The target here was a GxxExxY protein from Candidatus Magasanikbacteria, and the binder was a nanobody of 118 residues, numbered sequentially along the chain.

Target sequence: MVNNNYTLRRNDLLYPELSYKINGVLFGVHNAIGGNNLERYVQKAVAIGLKKVRLKFEEQYYVPIKYNDKIVGKYFLDFLIEDKVVLELKRGRFIPKNIYSQVGQYLDSLGFKLAIIGCFAQDCVVIKRIVNHNLFS
Starting nanobody: EVQLQESGGGLVQAGGSLRLSCAASGSLTDDDIVGWYRQAPGKQREVVAVIFLGDDEIYVDSVKGRFTISRDNAKNTVYLQMNSLKPEDTAVYYCNVAALLDFRPGEWGKGTLVTVSS

This is the structural model for those sequences.
């Protein structure tokens, strides 16, 4: 019998070195430009920061929304980093609860284990991790 | 480290134009991101325009088509051309330089007041 609680604890430390670098970029960008900026500015600044620390990434990663094998919608992830970690940028301090469910759903459908949400508030960056527990093995 | 000095503010009637200048004391590099911000009384400072490496420009919606940011690296100077000014553009305008190469805090100017009368 597999103990899922035991496996879950080990998965809480997903990609610790990569997460540290990503968090460093978020803090560094906020330190340089502040938090009260246009979303496109923050996105471009984060891209510059990711490149500075030599992380591989894709911007505006396409995600189809399917129903009965037909595409009925689409959205774009802000970043997919090292083909492993989704990074989403938001302005403000708070993340609505539905965003957690939405991100969890597309992590599961895309087969990614971790998303990081970076919220650029005026005085700080709020960083949240969303783990796709369905991919434990 | 870069010191910034804004100039070109003043009193202007609605529909008029002003050109703000931001002179940098040190060399600006292609990696520096330069922006104009403004703060109206009782409000938070907001971004107005930003110019990136490769001359990409970003504007807040309320000034698109009326304001133009530009830079002259040979003179270490950034400009904000403000046309068709409205009373709601009244604010203290600040220049900012962000150096993402080392994640240093951005450098700010002291500000220049723009007053647009109706």
């Amino acid at each position: 019998m597999v103990n899922n609680n035991y496996t879950l604890r080990r998965n809480d430390l997903l990609y610790p070195e990569l997460s540290y670098k990503i968090n460093g970029v978020l803090f560094g960008v906020h330190n340089a430009i502040g938090g009260n900026n246009l979303e496109r500015y923050v996105q471009k600044a984060v891209a510059i920061g990711l490149k500075k620390v030599r992380l591989k990434f894709e911007e505006q990663y396409y995600v189809p929304i399917k129903y009965n094998d037909k595409i009925v919608g689409k959205y774009f992830l802000d970043f997919l980093i090292e083909d492993k970690v989704v990074l989403e940028l938001k302005r403000g301090r708070f993340i609505p609860k539905n965003i957690y469910s939405q991100v969890g759903q597309y992590l599961d459908s895309l087969g990614f284990k971790l998303a990081i949400i970076g919220c650029f508030a005026q005085d700080c960056v709020v960083i949240k991790r969303i783990v796709n527990h369905n991919l434990f093995s | 480290e870069v010191q910034l000095q804004e100039s070109g503010g003043g009193l202007v009637q609605a529909g008029g134009s002003l050109r703000l200048s931001c002179a940098a004391s040190g060399s600006l590099t292609d990696d520096d991101i330069v922006g104009w911000y403004r703060q109206a009384p009782g409000k938070q400072r907001e971004v107005v325009a930003v110019i990136f490496l490769g001359d990409d420009e970003i504007y807040v919606d309320s000034v698109k088509g009326r304001f133009t940011i530009s830079r002259d690296n040979a003179k270490n100077t950034v400009y904000l051309q403000m046309n068709s000014l409205k009373p709601e553009d009244t604010a203290v305008y600040y220049c900012n330089v962000a150096a993402l190469l080392d994640f240093r805090p951005g450098e700010w100017g002291k500000g220049t007041l723009v007053t647009v009368s109706s």

The starting design sat across a mostly helical face of the target, with nearby loops at its edge. From CDR3, L100 lay against the target's V29, A45 and I48, F103 covered G28, G49 and K52, and G106 paired backbone to backbone with A32. CDR2 supplied V50, F52 and I58 around the target's Y41, while D56 formed a salt bridge with K44. Framework residues Y37, Q44, R45 and V47 held the loop edge around N36 to L38 and Q122. Each mutant was built on the best design so far, the parent. None of this has been tried at the bench: the structures and the effects alike are model predictions.

The first mutant carried V50L and F52I, both in CDR2. V50 touched the target's Y41, and F52 lay against Y41, K44 and I48. All told, the double variant was predicted to bind the target far more weakly, so the parent stayed as it was. The model found no reliable placement for it, leaving no new contacts to read. Both swaps kept the side chains greasy, so a change in polarity doesn't explain the loss, and the pair can't be split.

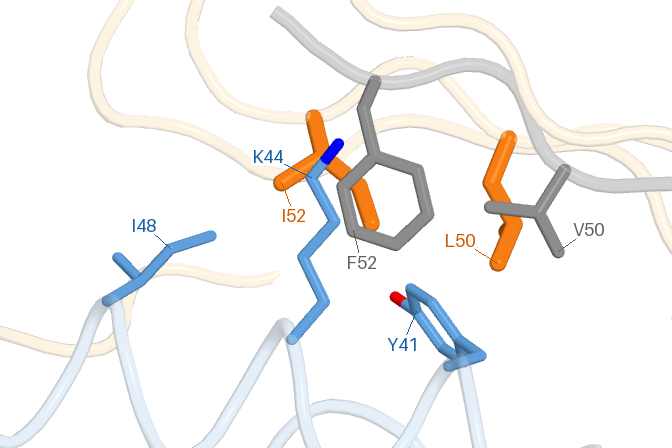
Close-up of V50L and F52I, with the old side chains in gray, the new ones in orange and the target's Y41, K44 and I48 in blue. Here and below, any dashes link polar atoms that lie close in one sampled model; the text follows the consensus of the predictions, so the two can differ.

I58L changed another CDR2 residue, one that rested on the target's R40 and Y41. The variant's engagement with the target likely remained steady, and the parent was kept. L58 still touched R40 and Y41 and added K44. Leucine and isoleucine are equally greasy and the same size, which probably explains the even result.

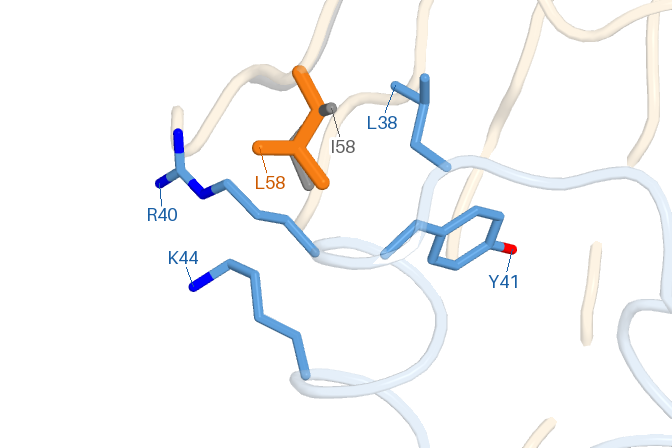
Close-up of I58L, with the target's L38, R40, Y41 and K44.

E57T replaced a CDR2 acid that had no lasting contact with the target. The predicted verdict on E57T was improved binding, and it became the new parent. T57 itself only grazed the target's R40. Nearby, I58 picked up K44 while V47 let go of N37. Those small exchanges don't really account for the gain, though as a single swap it can be credited to position 57.

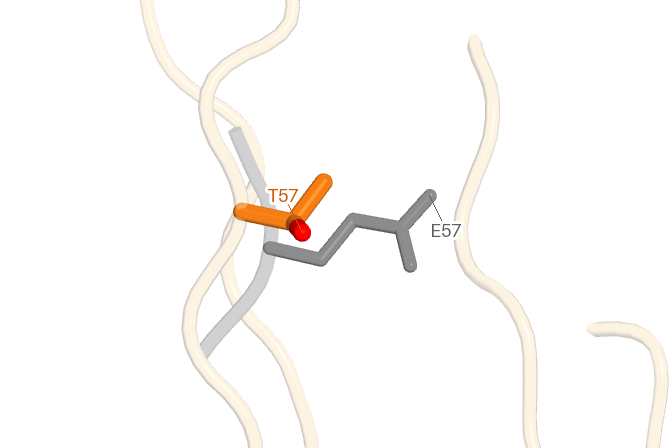
Close-up of E57T, where no target residue is close enough to be drawn.

L101N and F103N went into CDR3 together. L101 lay against the target's K52 and hydrogen-bonded to it through its backbone; F103 covered G28, G49 and K52, with a backbone hydrogen bond to N31. Carrying both swaps, the complex was predicted to be far less stable than the parent's, and the pair was dropped. No trustworthy pose emerged. Trading two greasy side chains for polar amides may have cost contact with the target, but the two swaps can't be told apart.

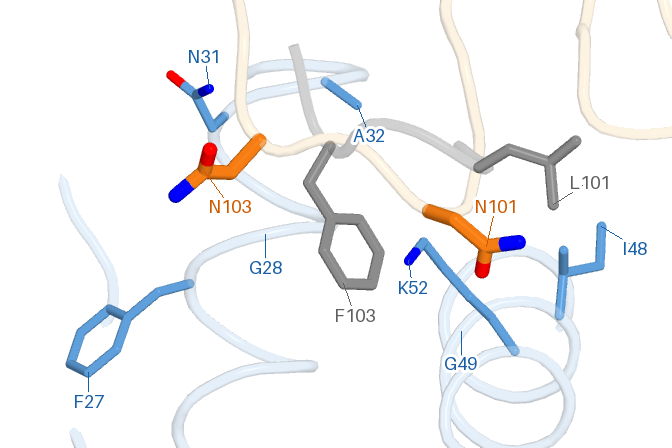
Close-up of L101N and F103N, laid onto the earlier design's pose, with the target's F27, G28, N31, A32, I48, G49 and K52.

D56S removed the CDR2 acid that made a salt bridge with the target's K44. Checked in silico, D56S looked like a binder downgrade, and the parent stood. S56 held no lasting contact. Serine carries no charge, so losing the attraction to K44 is the likely reason.

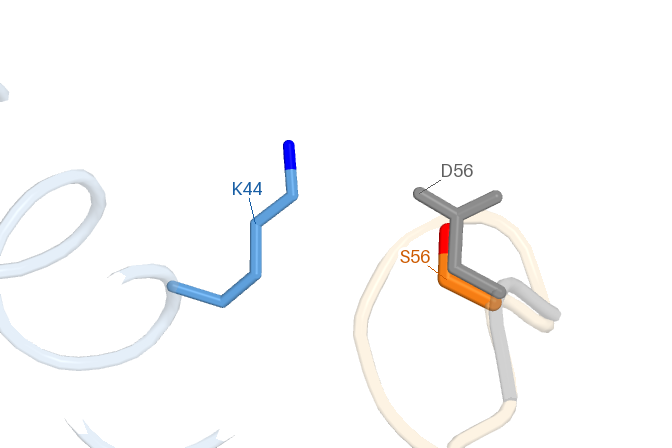
Close-up of D56S, with the target's K44.

F103G took the large aromatic ring out of CDR3, where F103 covered the target's G28, G49 and K52 and its backbone bonded to N31. After F103G, the predicted affinity for the target was far lower, and the swap was not kept. The nanobody shifted on the surface, with G103 merely brushing N31. Q44 gained a hydrogen bond to N36 and A98 met A32, but R45 lost its backbone bond to N36, P105 left N31, and G106 lost its backbone pairing with A32. Glycine has no side chain, so it probably couldn't replace the contact the ring had made.

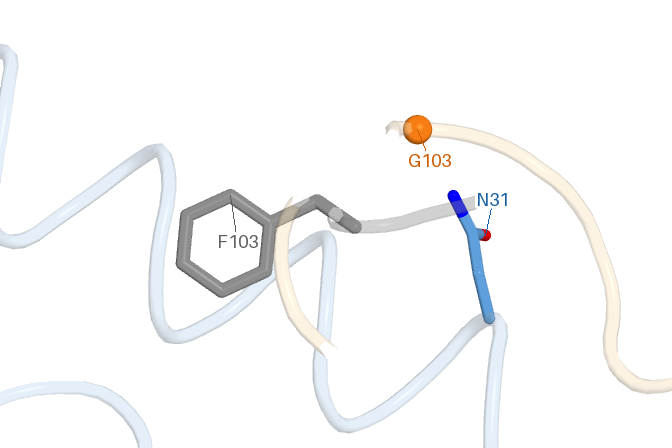
Close-up of F103G, with the old binder laid onto the new pose and the target's N31.

I58L returned, this time with L101F. In this parent I58 touched the target's R40, Y41 and K44, while L101 lay against K52 and bonded to it through its backbone. All told, the I58L/L101F variant was predicted to bind the target more weakly, and the parent was retained. L58 kept only Y41, and F101 landed on Y20, K21 and V53. I58L alone had been neutral on an earlier parent, so the larger phenylalanine may have been the poorer fit, though the pair doesn't prove it.

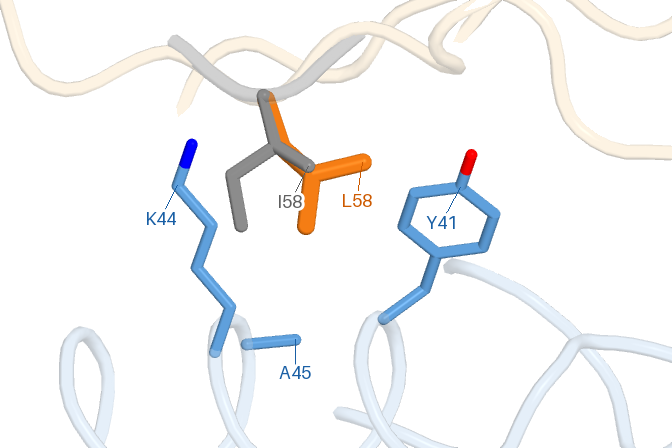
Close-up of I58L from the double mutant, with the old binder laid onto the new pose and the target's Y41, K44 and A45.

Three CDR3 swaps followed: L100W, P105H and G106H. L100 sat on the target's V29, A45 and I48, P105 touched N31, and G106 paired through its backbone with A32. The triple variant's engagement with the target likely faded sharply, and none of it was carried forward. W100 spread over V25, G28, V29, G49 and K52, while neither histidine found a stable contact. The pose moved too: D61 gained a salt bridge with R40, but Y37 exchanged its bond to N37 for one to the backbone of A32, and R45 lost its bond to N36. Tryptophan's bulk may have forced the shift, but the histidines can't be excluded.

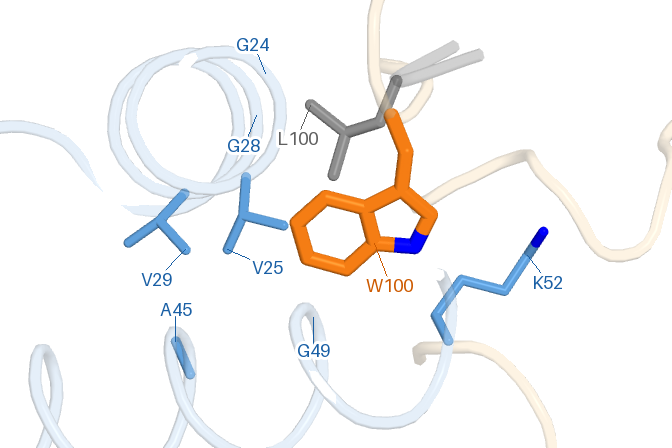
Close-up of L100W, with the old binder laid onto the new pose and the target's G24, V25, G28, V29, A45, G49 and K52.

L53E, L100I and F103G came next as a set. L53 had no lasting contact; L100 lay on the target's V29, A45 and I48; F103 covered G28, G49 and K52 and bonded through its backbone to N31. The predicted verdict on the set was improved binding, and it became the new parent. I100 kept A45 and I48 and gained a backbone hydrogen bond to K52. L101 now reached V25 and G28, and A98 met A32. E53 touched nothing steadily, G103 only skimmed N31, and P105 lost N31. Since F103G alone had fared far worse, its companions probably mattered, but which one did is unresolved.

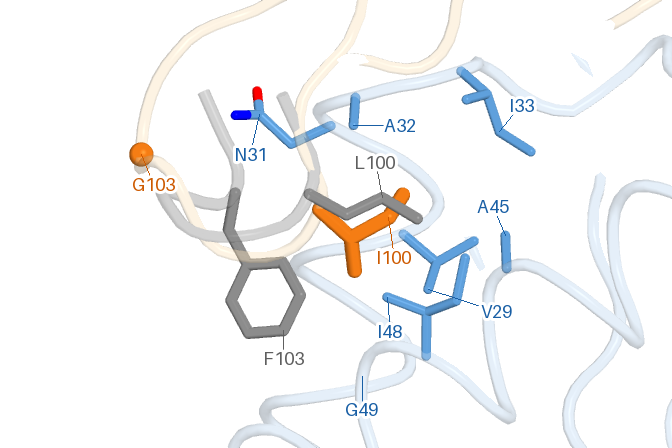
Close-up of L100I and F103G, with the target's V29, N31, A32, I33, A45, I48 and G49.

F52L and I100N altered CDR2 and CDR3 at once. F52 rested on the target's Y41, K44 and I48; I100 sat on A45 and I48, with its backbone bonded to K52. Carrying both, the complex was predicted to be far less stable than the parent's, which was left unchanged. In a different pose, L52 kept only Y41 and N100 had no steady contact. Asparagine's polar side chain is a likely misfit for the greasy spot I100 had filled.

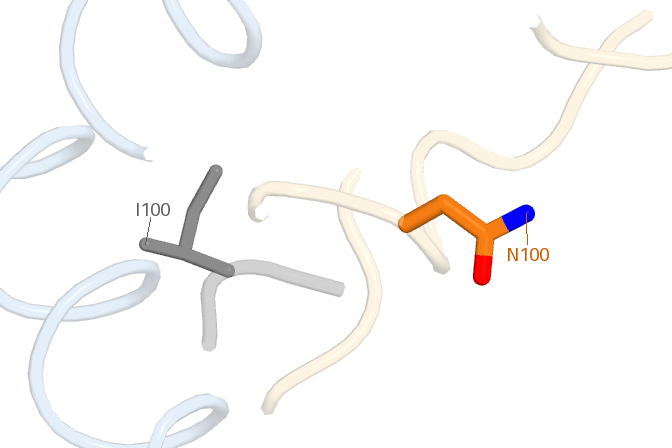
Close-up of I100N, with the old binder laid onto the new pose and no target residue close enough to be drawn.

D31W, I100Q and P105Y were tried as a trio. D31, in CDR1, made a salt bridge with the target's K52; I100 held A45 and I48 and bonded through its backbone to K52; P105 lightly touched N31 and A32. Checked in silico, the trio looked like a severe binder downgrade and was set aside. Its placement was too uncertain to interpret. The trio removed an acid and put a polar glutamine where a greasy residue had been, either of which could hurt.

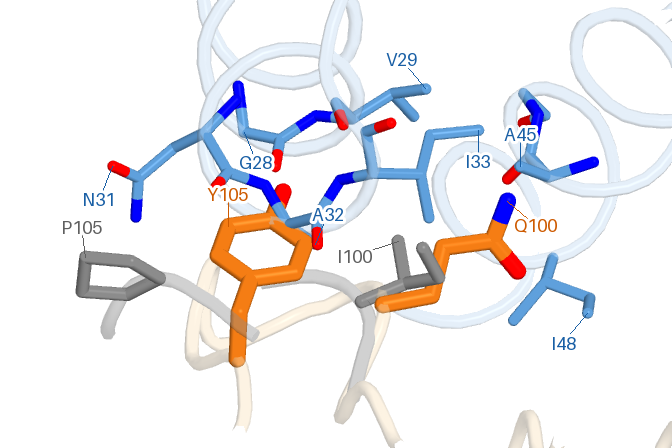
Close-up of I100Q and P105Y, laid onto the earlier design's pose, with the target's G28, V29, N31, A32, I33, A45, V46 and I48.

V50L and G106M were paired next. V50 touched the target's Y41, and G106 held its backbone pairing with A32. After V50L and G106M, the predicted affinity for the target was lower, and the parent remained. L50 still met Y41, and M106 now lay on the target's I33. The binder's own I33 gained A45 and I48, and E53 gained a salt bridge with K51. Against that, D31 lost its salt bridge with K52, Y37 its bond to N37, and F52 its contact with I48. Methionine's added side chain may have disturbed the close backbone pairing at A32.

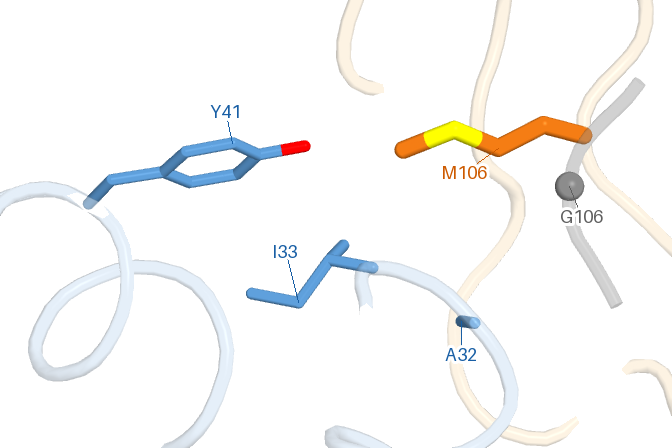
Close-up of G106M, with the target's A32, I33 and Y41.

D31Y and F52L were combined. D31 held the salt bridge with the target's K52, and F52 lay on Y41, K44 and I48. All told, the D31Y/F52L variant was predicted to bind the target more strongly and became the new parent. Y31 had no steady contact, while L52 kept all three of F52's. D32 took over the salt bridge with K52 and touched I48, and V47 reached Y41. D56 lost its salt bridge with K44, I100 lost A45, and L101 lost K52. Having D32 keep an acid paired with K52 may have helped, though the two swaps weren't tested apart.

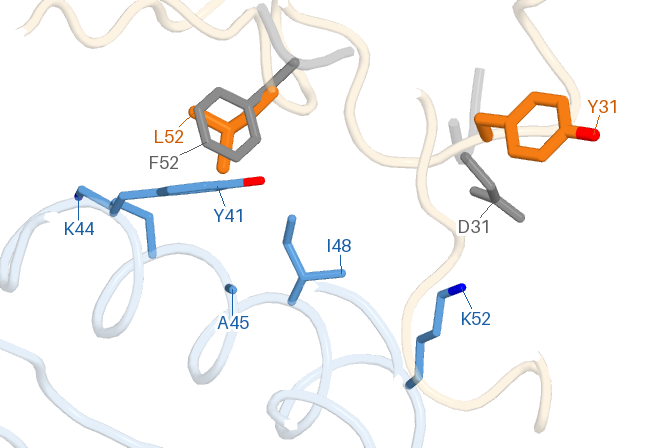
Close-up of D31Y and F52L, with the target's Y41, K44, A45, I48 and K52.

D32I and G103R were made together. D32 touched the target's I48 and made the salt bridge with K52; G103 bonded to N31 through its backbone. The double variant's engagement with the target likely faded badly, and the parent held. The model gave no dependable pose. Isoleucine can't pair with a lysine's charge, and arginine brings both bulk and another positive charge to a lysine-rich site, so either swap could be at fault.

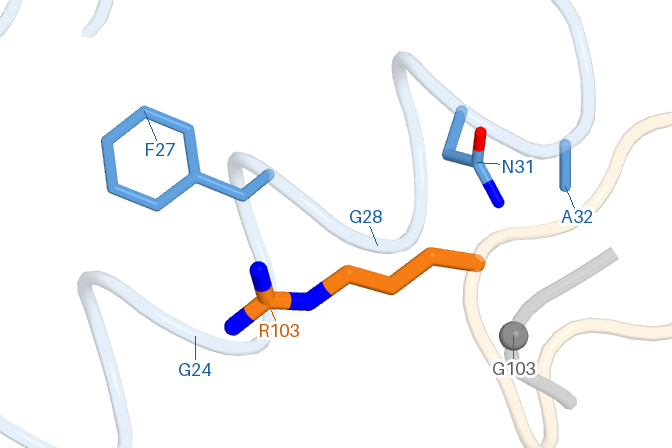
Close-up of G103R, laid onto the earlier design's pose, with the target's G24, F27, G28, N31 and A32.

D32Y, V50Y and L101I touched all three CDRs. D32 paired with the target's K52 and met I48, V50 lay on Y41, and L101 rested on V25, G28 and G49. The predicted verdict on the trio was strongly reduced binding, and it was not adopted. Again no firm pose came out. Losing the acid opposite K52 is one plausible cause, but the contacts can't separate the three.

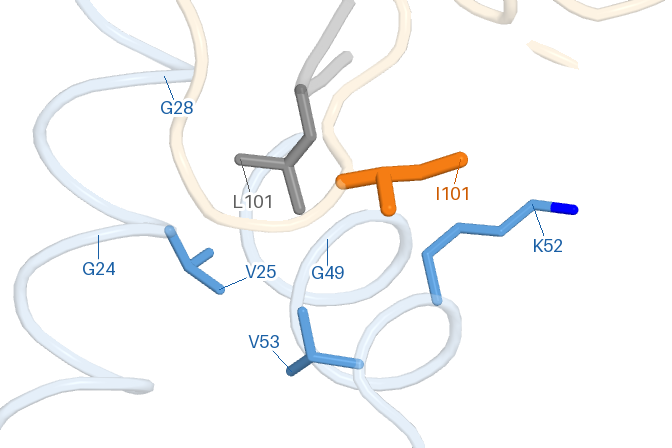
Close-up of L101I, with the target's G24, V25, G28, G49, K52 and V53.

The best design overall was therefore the D31Y/F52L parent, which also carried E57T, L53E, L100I and F103G. It was predicted to bind far better than the starting design.

Final nanobody: EVQLQESGGGLVQAGGSLRLSCAASGSLTDYDIVGWYRQAPGKQREVVAVILEGDDTIYVDSVKGRFTISRDNAKNTVYLQMNSLKPEDTAVYYCNVAAILDGRPGEWGKGTLVTVSS

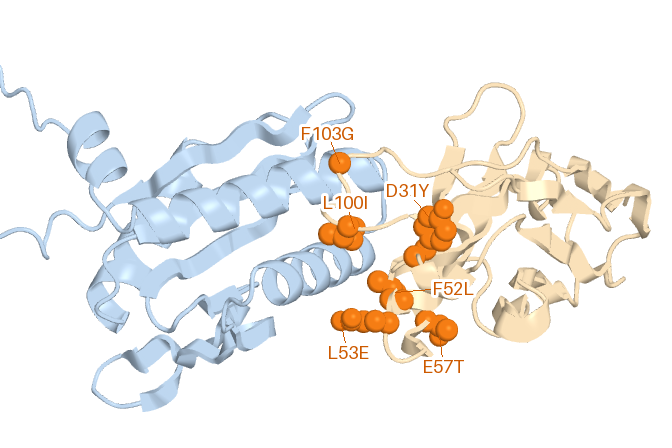
The whole final complex, with the target in pale blue, the binder in pale orange and the side chains that differ from the start as orange spheres.

For this target, the predictions favor a greasy CDR3 core. Position 100 worked as leucine or isoleucine against V29, A45 and I48, while tryptophan, asparagine and glutamine appeared only in losing combinations. Position 101 did best as leucine, which ended up against V25, G28 and G49; asparagine, phenylalanine and isoleucine all sat in losing sets. Glycine at 106 is worth keeping for its backbone pairing with A32. Position 103 depends on its surroundings: glycine hurt alone but belonged to a winning set.

Around Y41, CDR2 wants greasy side chains of moderate size: valine at 50, isoleucine at 58, where leucine was neutral alone, and leucine at 52, where phenylalanine also served. Threonine beat glutamate at 57, for reasons the contacts leave unclear.

The target's lysines reward well-placed acids. One opposite K52 looks valuable, first from D31 and later from D32. D56 mattered when tested alone, yet the final model no longer shows its salt bridge with K44, so its worth may depend on the pose. The things to avoid are polar amides in the greasy CDR3 core, side chains at position 106, and removing the acid that faces K52. Most of these cautions rest on combined swaps, so they're best treated as leads to test one at a time.